The target is the sulfur carrier subunit of molybdopterin synthase from a Verrucomicrobiota bacterium.

Target sequence: MTVRAEFYSRLKEIVGASTLEIALPDKATVSDLIQQLLSEYPKLRDFQNSMLFGIGVEFVEKKHTLRDGNVIAIMPPVQGG

The binder is a helical miniprotein of 82 residues, starting from: NMFKLIDSMPPEEQKRFIRLLQELQIQLRDKKEKGKLTKADVKEAIQIVVDKVQEILDNGGKITEERLEEIKKEIEDTYLNQ

Here is the predicted structure of the unmutated complex.
Amino acid sequence: MTVRAEFYSRLKEIVGASTLEIALPDKATVSDLIQQLLSEYPKLRDFQNSMLFGIGVEFVEKKHTLRDGNVIAIMPPVQGG
Amino acid sequence: NMFKLIDSMPPEEQKRFIRLLQELQIQLRDKKEKGKLTKADVKEAIQIVVDKVQEILDNGGKITEERLEEIKKEIEDTYLNQ
Repeated sequence: MTVRAEFYSRLKEIVGASTLEIALPDKATVSDLIQQLLSEYPKLRDFQNSMLFGIGVEFVEKKHTLRDGNVIAIMPPVQGG
Repeated sequence: NMFKLIDSMPPEEQKRFIRLLQELQIQLRDKKEKGKLTKADVKEAIQIVVDKVQEILDNGGKITEERLEEIKKEIEDTYLNQ
């Protein structure tokens, strides 16, 4: 299956794009998506425990199972300042 | 787009808005699990919050605690109280 990851704030600079199309095994979770992204973009590891994930108007957790064609928004933790 | 809207705010407003969204999502999903709301009701409630916040920003307003509390009360009255 294929999902579209949308990156916000500082994550765009780390990835070098605002969106990526990501191929995943069927029934992959948000956690599986993040592990695949970490293999290509190791700097995301600094945020992996505090990133926010969303599909539509809802936040989702790492255990959430993805479906083909999902658009998942990924945002780093809000910085003070 | 909820994340675009969040990203458009200064950090203090982002924190307030994210906190409200997370609190409401927990309460709405709990009521859905008890059979008192549908999946569509949960999405509708959150979409109303997003739309109202978008309107405040479109009018040049700030996302204050007071304004978010007013929105929260409206959602509570419509979806969570009964």

The site on the target combines strand residues, including Y8, L52 to G54 and A73 to M75, with the G56 to F59 loop and the tail from V78 onward. It is largely hydrophobic, with an acidic E58 in the loop. All structures and effects described here are a structural model's predictions, unverified by experiment.

The first mutant carries D7E in helix 1, where the binder's D7 rests against target Y8 and M75. We'd expect its binding to be weaker than that of the parent, the best design so far. E7 keeps Y8, hydrogen-bonds to the target's S9 backbone and forms a salt bridge with its K12, but leaves M75. Distant contacts also shift, so the longer side chain may gain its polar partners by displacing the binder.

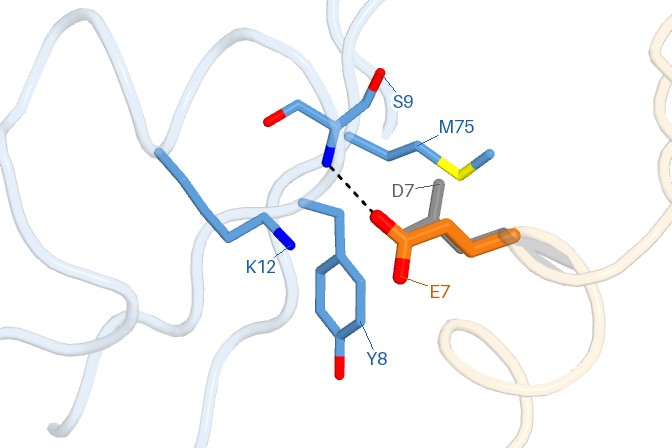
D7E, with the old side chain in gray, the new one in orange, and target Y8, S9, K12 and M75 in blue. These views use one predicted model apiece and draw its polar contacts as dashes; a bond that most other predictions lack is treated as absent in the text.

L21V shortens a binder residue in helix 2 that touches target F59. With it in place, the binder appears to match the parent. V21 still reaches F59, which may be enough, although binder F3 loses target L52. The change is not kept.

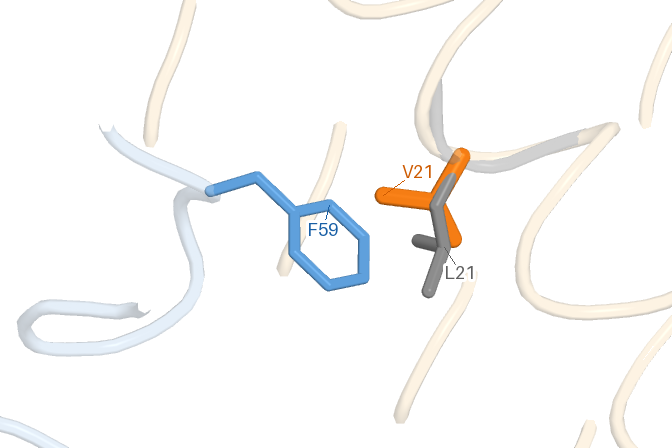
L21V beside target F59.

N1Y and Q25K come together. Binder N1 hydrogen-bonds to target Y8, while Q25 lies against target E58 and F59 and hydrogen-bonds to the F59 backbone. The mutant's affinity is estimated to be far lower than the parent's. The model cannot place it reliably, so its contacts are unknown. Losing either hydrogen bond could be responsible.

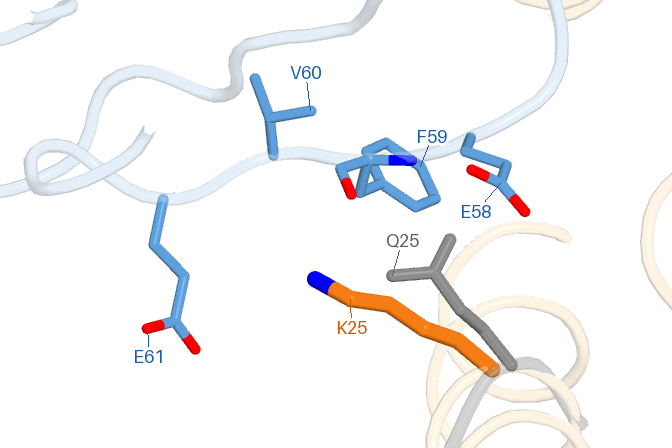
Q25K laid onto the parent's pose, with target E58, F59, V60 and E61.

Q25F alone replaces that same glutamine and its bond to the target's F59 backbone. Swap it in and the binder ends up, by prediction, far weaker. F25 only grazes F59, and binder R29 loses both its salt bridge to target E58 and its own bond to the F59 backbone. A phenyl ring cannot stand in for an amide's hydrogen bonding, which probably loosens the hold on this loop.

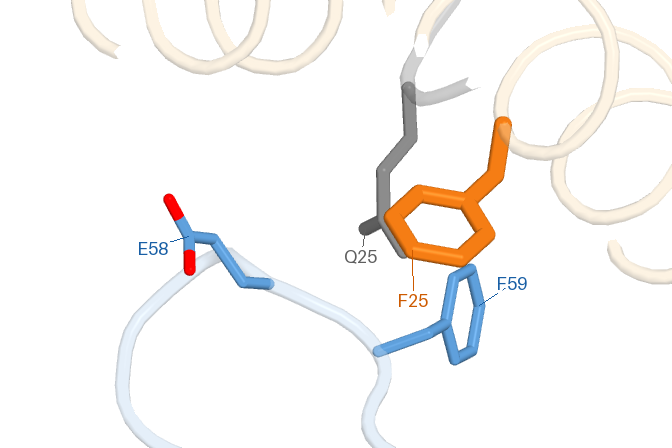
Q25F beside target E58 and F59.

The next mutant pairs D7N, at the contact with target Y8 and M75, with I18D, at a helix 2 contact with target L52. The pair is thought to leave the binder much less able to bind. No dependable pose emerges. Burying a carboxylate against leucine is a plausible cost, though the effect of D7N cannot be separated out.

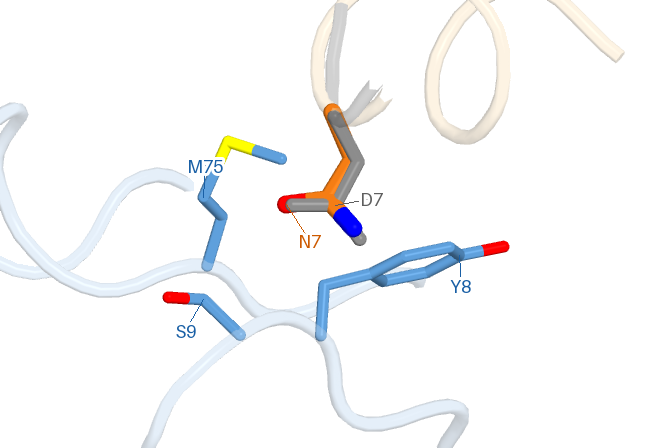
D7N laid onto the parent's pose, with target Y8, S9 and M75.

K4N and I18E alter a helix 1 lysine that skims target Y8 and, again, the isoleucine on target L52. This mutant should bind much less avidly than the parent, the model predicts. N4 stays marginal, E18 only brushes target L52, M75 and V78, and binder F3 loses target L52 and F53. Both mutants with an acid at position 18 fare badly, suggesting that this hydrophobic patch resists charge, although neither isolates the change.

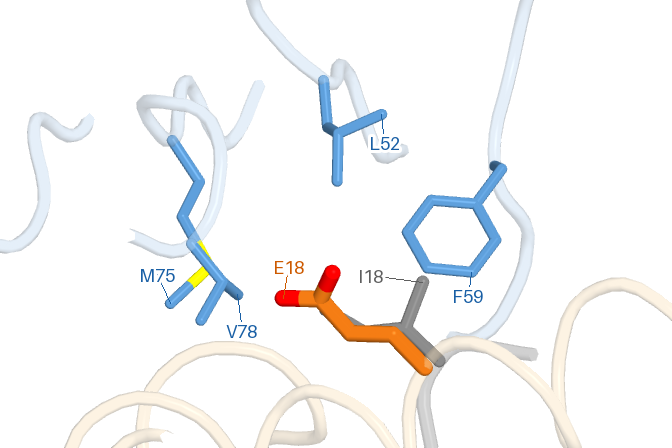
I18E among target L52, F59, M75 and V78.

D7E returns alongside L21Y, changing the binder's contacts with target Y8 and M75 and with F59, respectively. We'd expect binding far weaker than the parent's. E7 again trades M75 for the target's S9 and K12, while Y21 keeps F59 and hydrogen-bonds to the target's V57 backbone. The drop is larger than with D7E alone, so tyrosine's bulk may add a cost that its new bond does not repay.

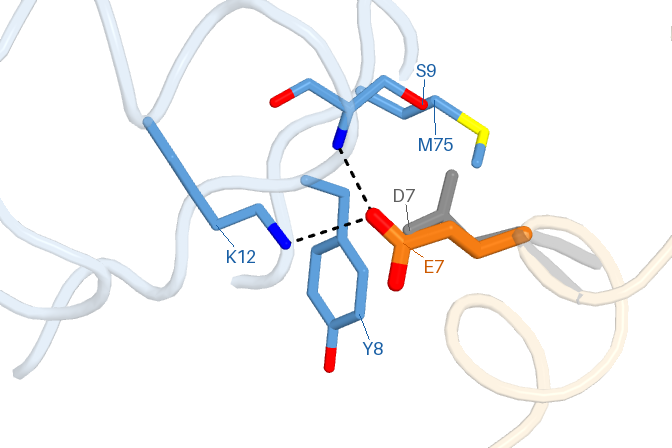
D7E in the double mutant, with target Y8, S9, K12 and M75.

F3L changes a helix 1 residue nestled among target Y8, L52, F53, G54, F59, A73 and M75. With it in place, the modelled binder appears to underperform the parent. L3 retains Y8, A73 and M75 and adds target I74, but no longer reaches L52 to G54 or F59. Leucine seems too small to span the pocket that the ring fills.

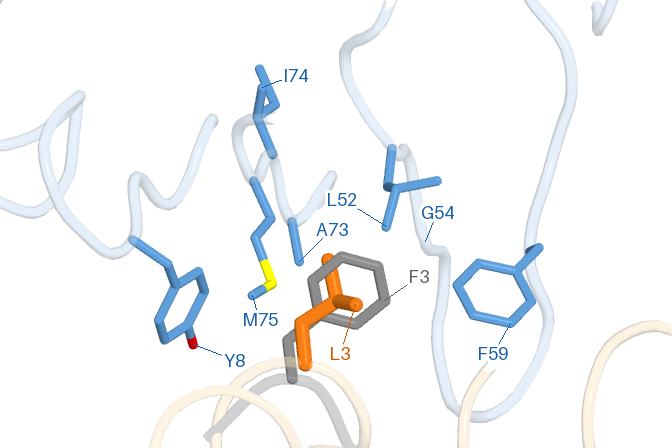
F3L among target Y8, L52, G54, F59, A73, I74 and M75.

Q25Y puts tyrosine in place of the binder glutamine that contacts target E58 and F59. Affinity is estimated to be far below the parent's. The pose is too uncertain to read, but a hydroxyl evidently does not rescue a ring here. With lysine and phenylalanine also faring poorly, glutamine's size and hydrogen-bonding geometry probably both matter.

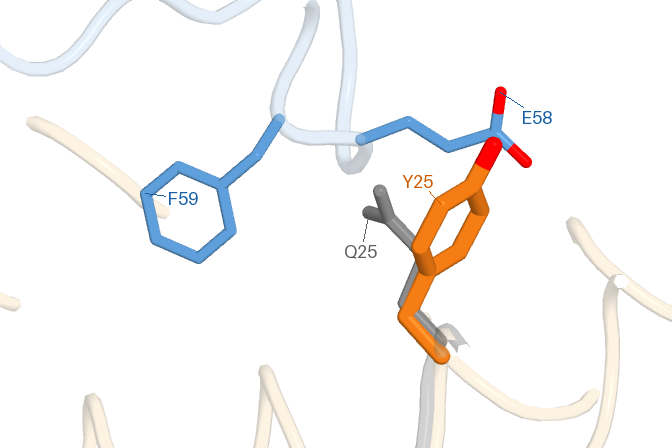
Q25Y laid onto the parent's pose, with target E58 and F59.

I18V trims the binder's contact with target L52, and V42I enlarges a helix 3 residue just within reach of target E58. Swap in both and predicted binding ends up much like the parent's. V18 touches target L52 and V78, binder K15 loses V78, and I42 remains peripheral. Position 18 seems to tolerate a smaller side chain that stays hydrophobic. Neither change is kept.

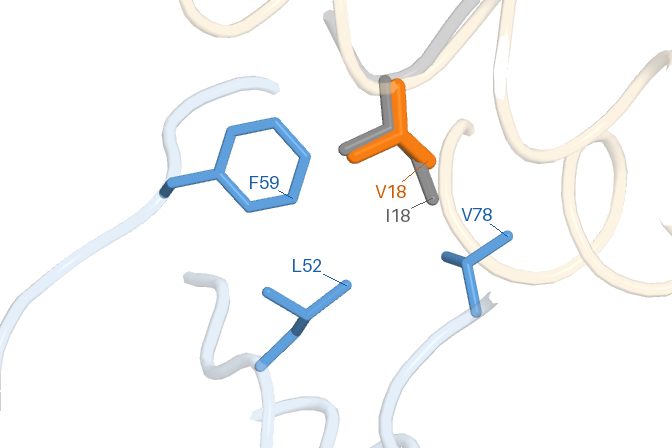
I18V with target L52, F59 and V78.

K15I replaces a helix 2 lysine lying against V78 in the target's tail. The mutant is predicted to be about as able to bind as the parent. I15 keeps that contact, suggesting that isoleucine can do the work of lysine's hydrocarbon stem. Binder Q25 slips off target E58 at no apparent cost, and the parent stays.

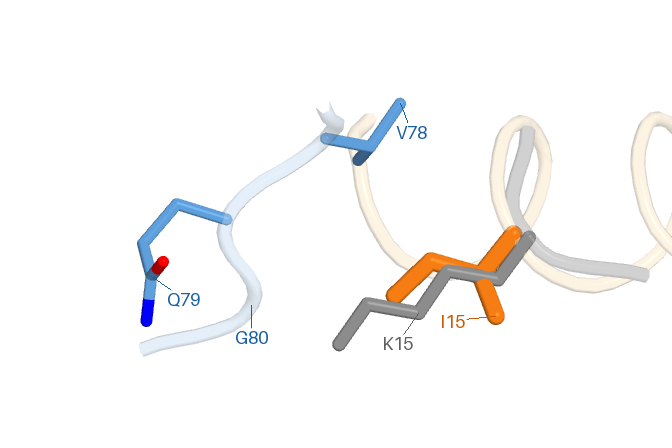
K15I beside target V78, Q79 and G80.

K4L changes the binder lysine at the fringe of target Y8. This mutant is expected to bind about as avidly as the parent. L4 settles onto Y8 and binder D7 gains target S9, but binder F3 loses target L52 and F53. The gains and losses may cancel, and the change is set aside.

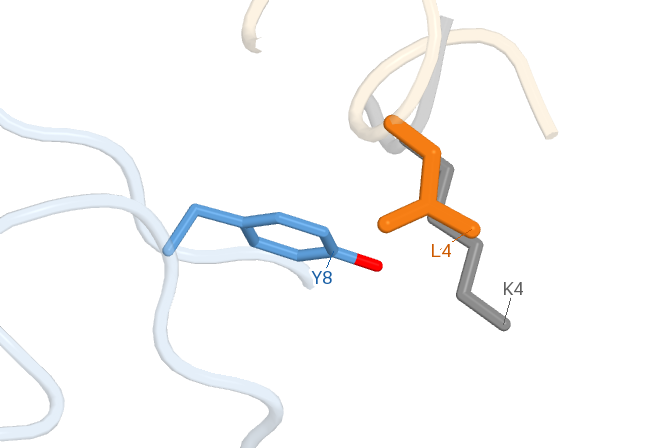
K4L beside target Y8.

K15E and Q22N alter helix 2 residues that touch target V78 and F59, respectively. For this mutant we'd expect weaker binding than the parent's. N22 keeps F59, while E15 only skims target V78 and G80, and binder I18 picks up V78. Glutamate may cover the tail less well than lysine or isoleucine, but the shorter amide at position 22 could also contribute.

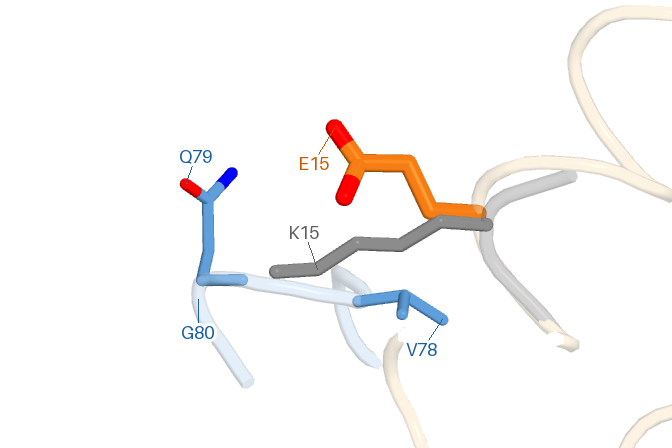
K15E beside target V78, Q79 and G80.

K4A and K39Q remove two binder lysines, one grazing target Y8 and the other, in helix 3, without a steady target contact. With both in place, the binder appears in the model to outbind the parent. A4 remains marginal, while Q39 hydrogen-bonds to target E58. That bond plausibly ties helix 3 to the loop, though neither change is tested alone. This mutant becomes the parent.

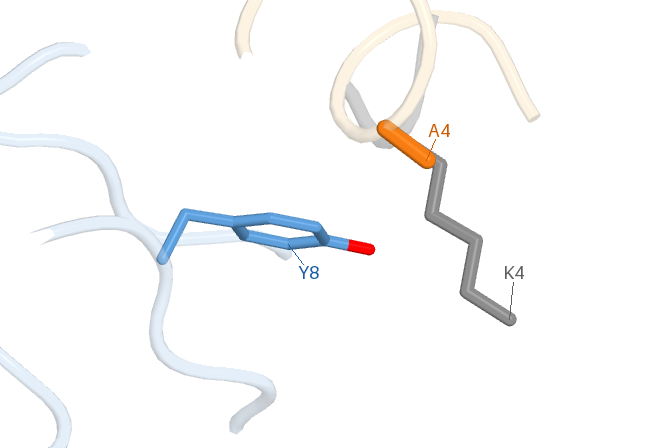
K4A beside target Y8.

On that background, I46L reshapes a helix 3 residue resting on target V57. Affinity is estimated to be higher than the parent's. L46 keeps V57, while binder M2 gains target E58 and binder F3 gains target I74. Moving the side chain's branch point may let helix 1 seat more snugly. The change is carried forward with K4A and K39Q.

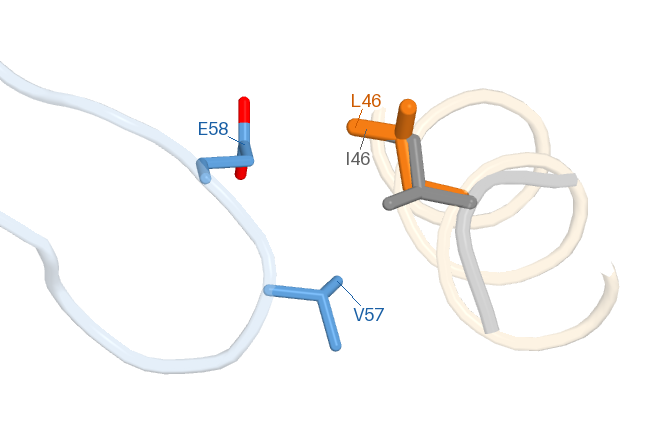
I46L beside target V57 and E58.

V42F enlarges the binder valine that hardly reaches target E58. Swap it in and predicted binding ends up weaker than the new parent's. F42 presses against E58, but binder Q39 loses its hydrogen bond to that residue and M2 loses its contact there. Binder K15 also loses a bond to the target's G80 backbone. The ring probably crowds out better partners for E58.

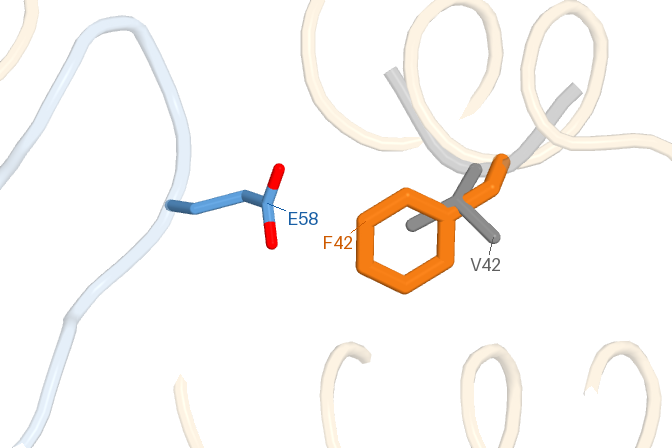
V42F beside target E58.

V42L puts leucine at the same binder position on the edge of target E58. By prediction, this mutant should bind about as avidly as the parent. L42 contacts E58 and binder K15 again loses its bond to target G80, but Q39 and M2 hold on. This supports crowding around E58 as the reason for phenylalanine's cost. The change is not kept.

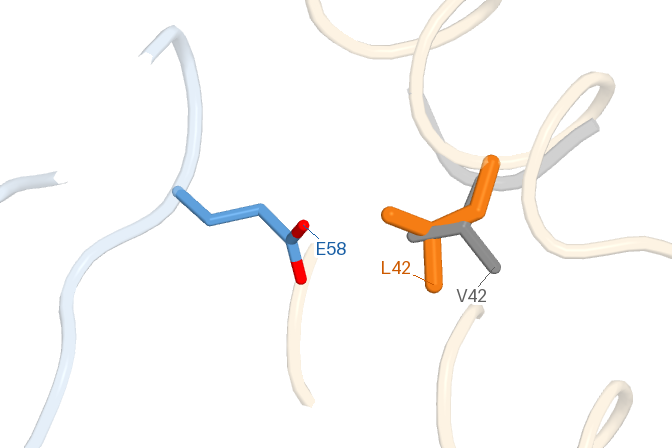
V42L beside target E58.

The best design overall carries K4A, K39Q and I46L. It is predicted to bind far better than the starting design, and its interface is modelled with confidence.

Final sequence: NMFALIDSMPPEEQKRFIRLLQELQIQLRDKKEKGKLTQADVKEALQIVVDKVQEILDNGGKITEERLEEIKKEIEDTYLNQ

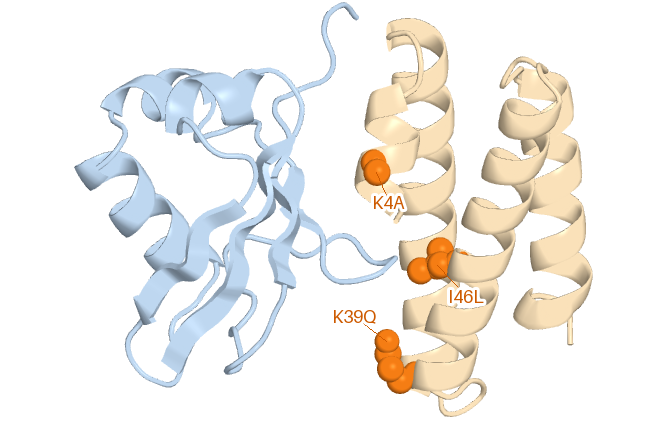
The final complex, with the target in pale blue, the binder in pale orange, and the side chains changed by K4A, K39Q and I46L as orange spheres.

The predictions favor a binder with a hydrophobic center and well-placed polar groups around it. Binder F3 supplies an aromatic ring spanning the target's strands, with M2 and I6 alongside. Position 18 suits an aliphatic residue against target L52, position 21 leucine or valine against target F59, and position 46 leucine over isoleucine against target V57. The target's E58 and F59 backbone are held by binder Q25, R29 and Q39, with glutamine at 25 preferred to every alternative tried. Binder position 7 favors the short aspartate, while position 4 is permissive and position 15 accepts lysine or isoleucine.

The same predictions argue against shrinking binder F3, lengthening D7, or placing a ring at 25 or 42. Acids at 15 and 18 and tyrosine at 21 also look unfavorable, though that evidence comes only from paired changes. A new contact is no guarantee of improvement, and it seems most useful when the existing interface stays seated.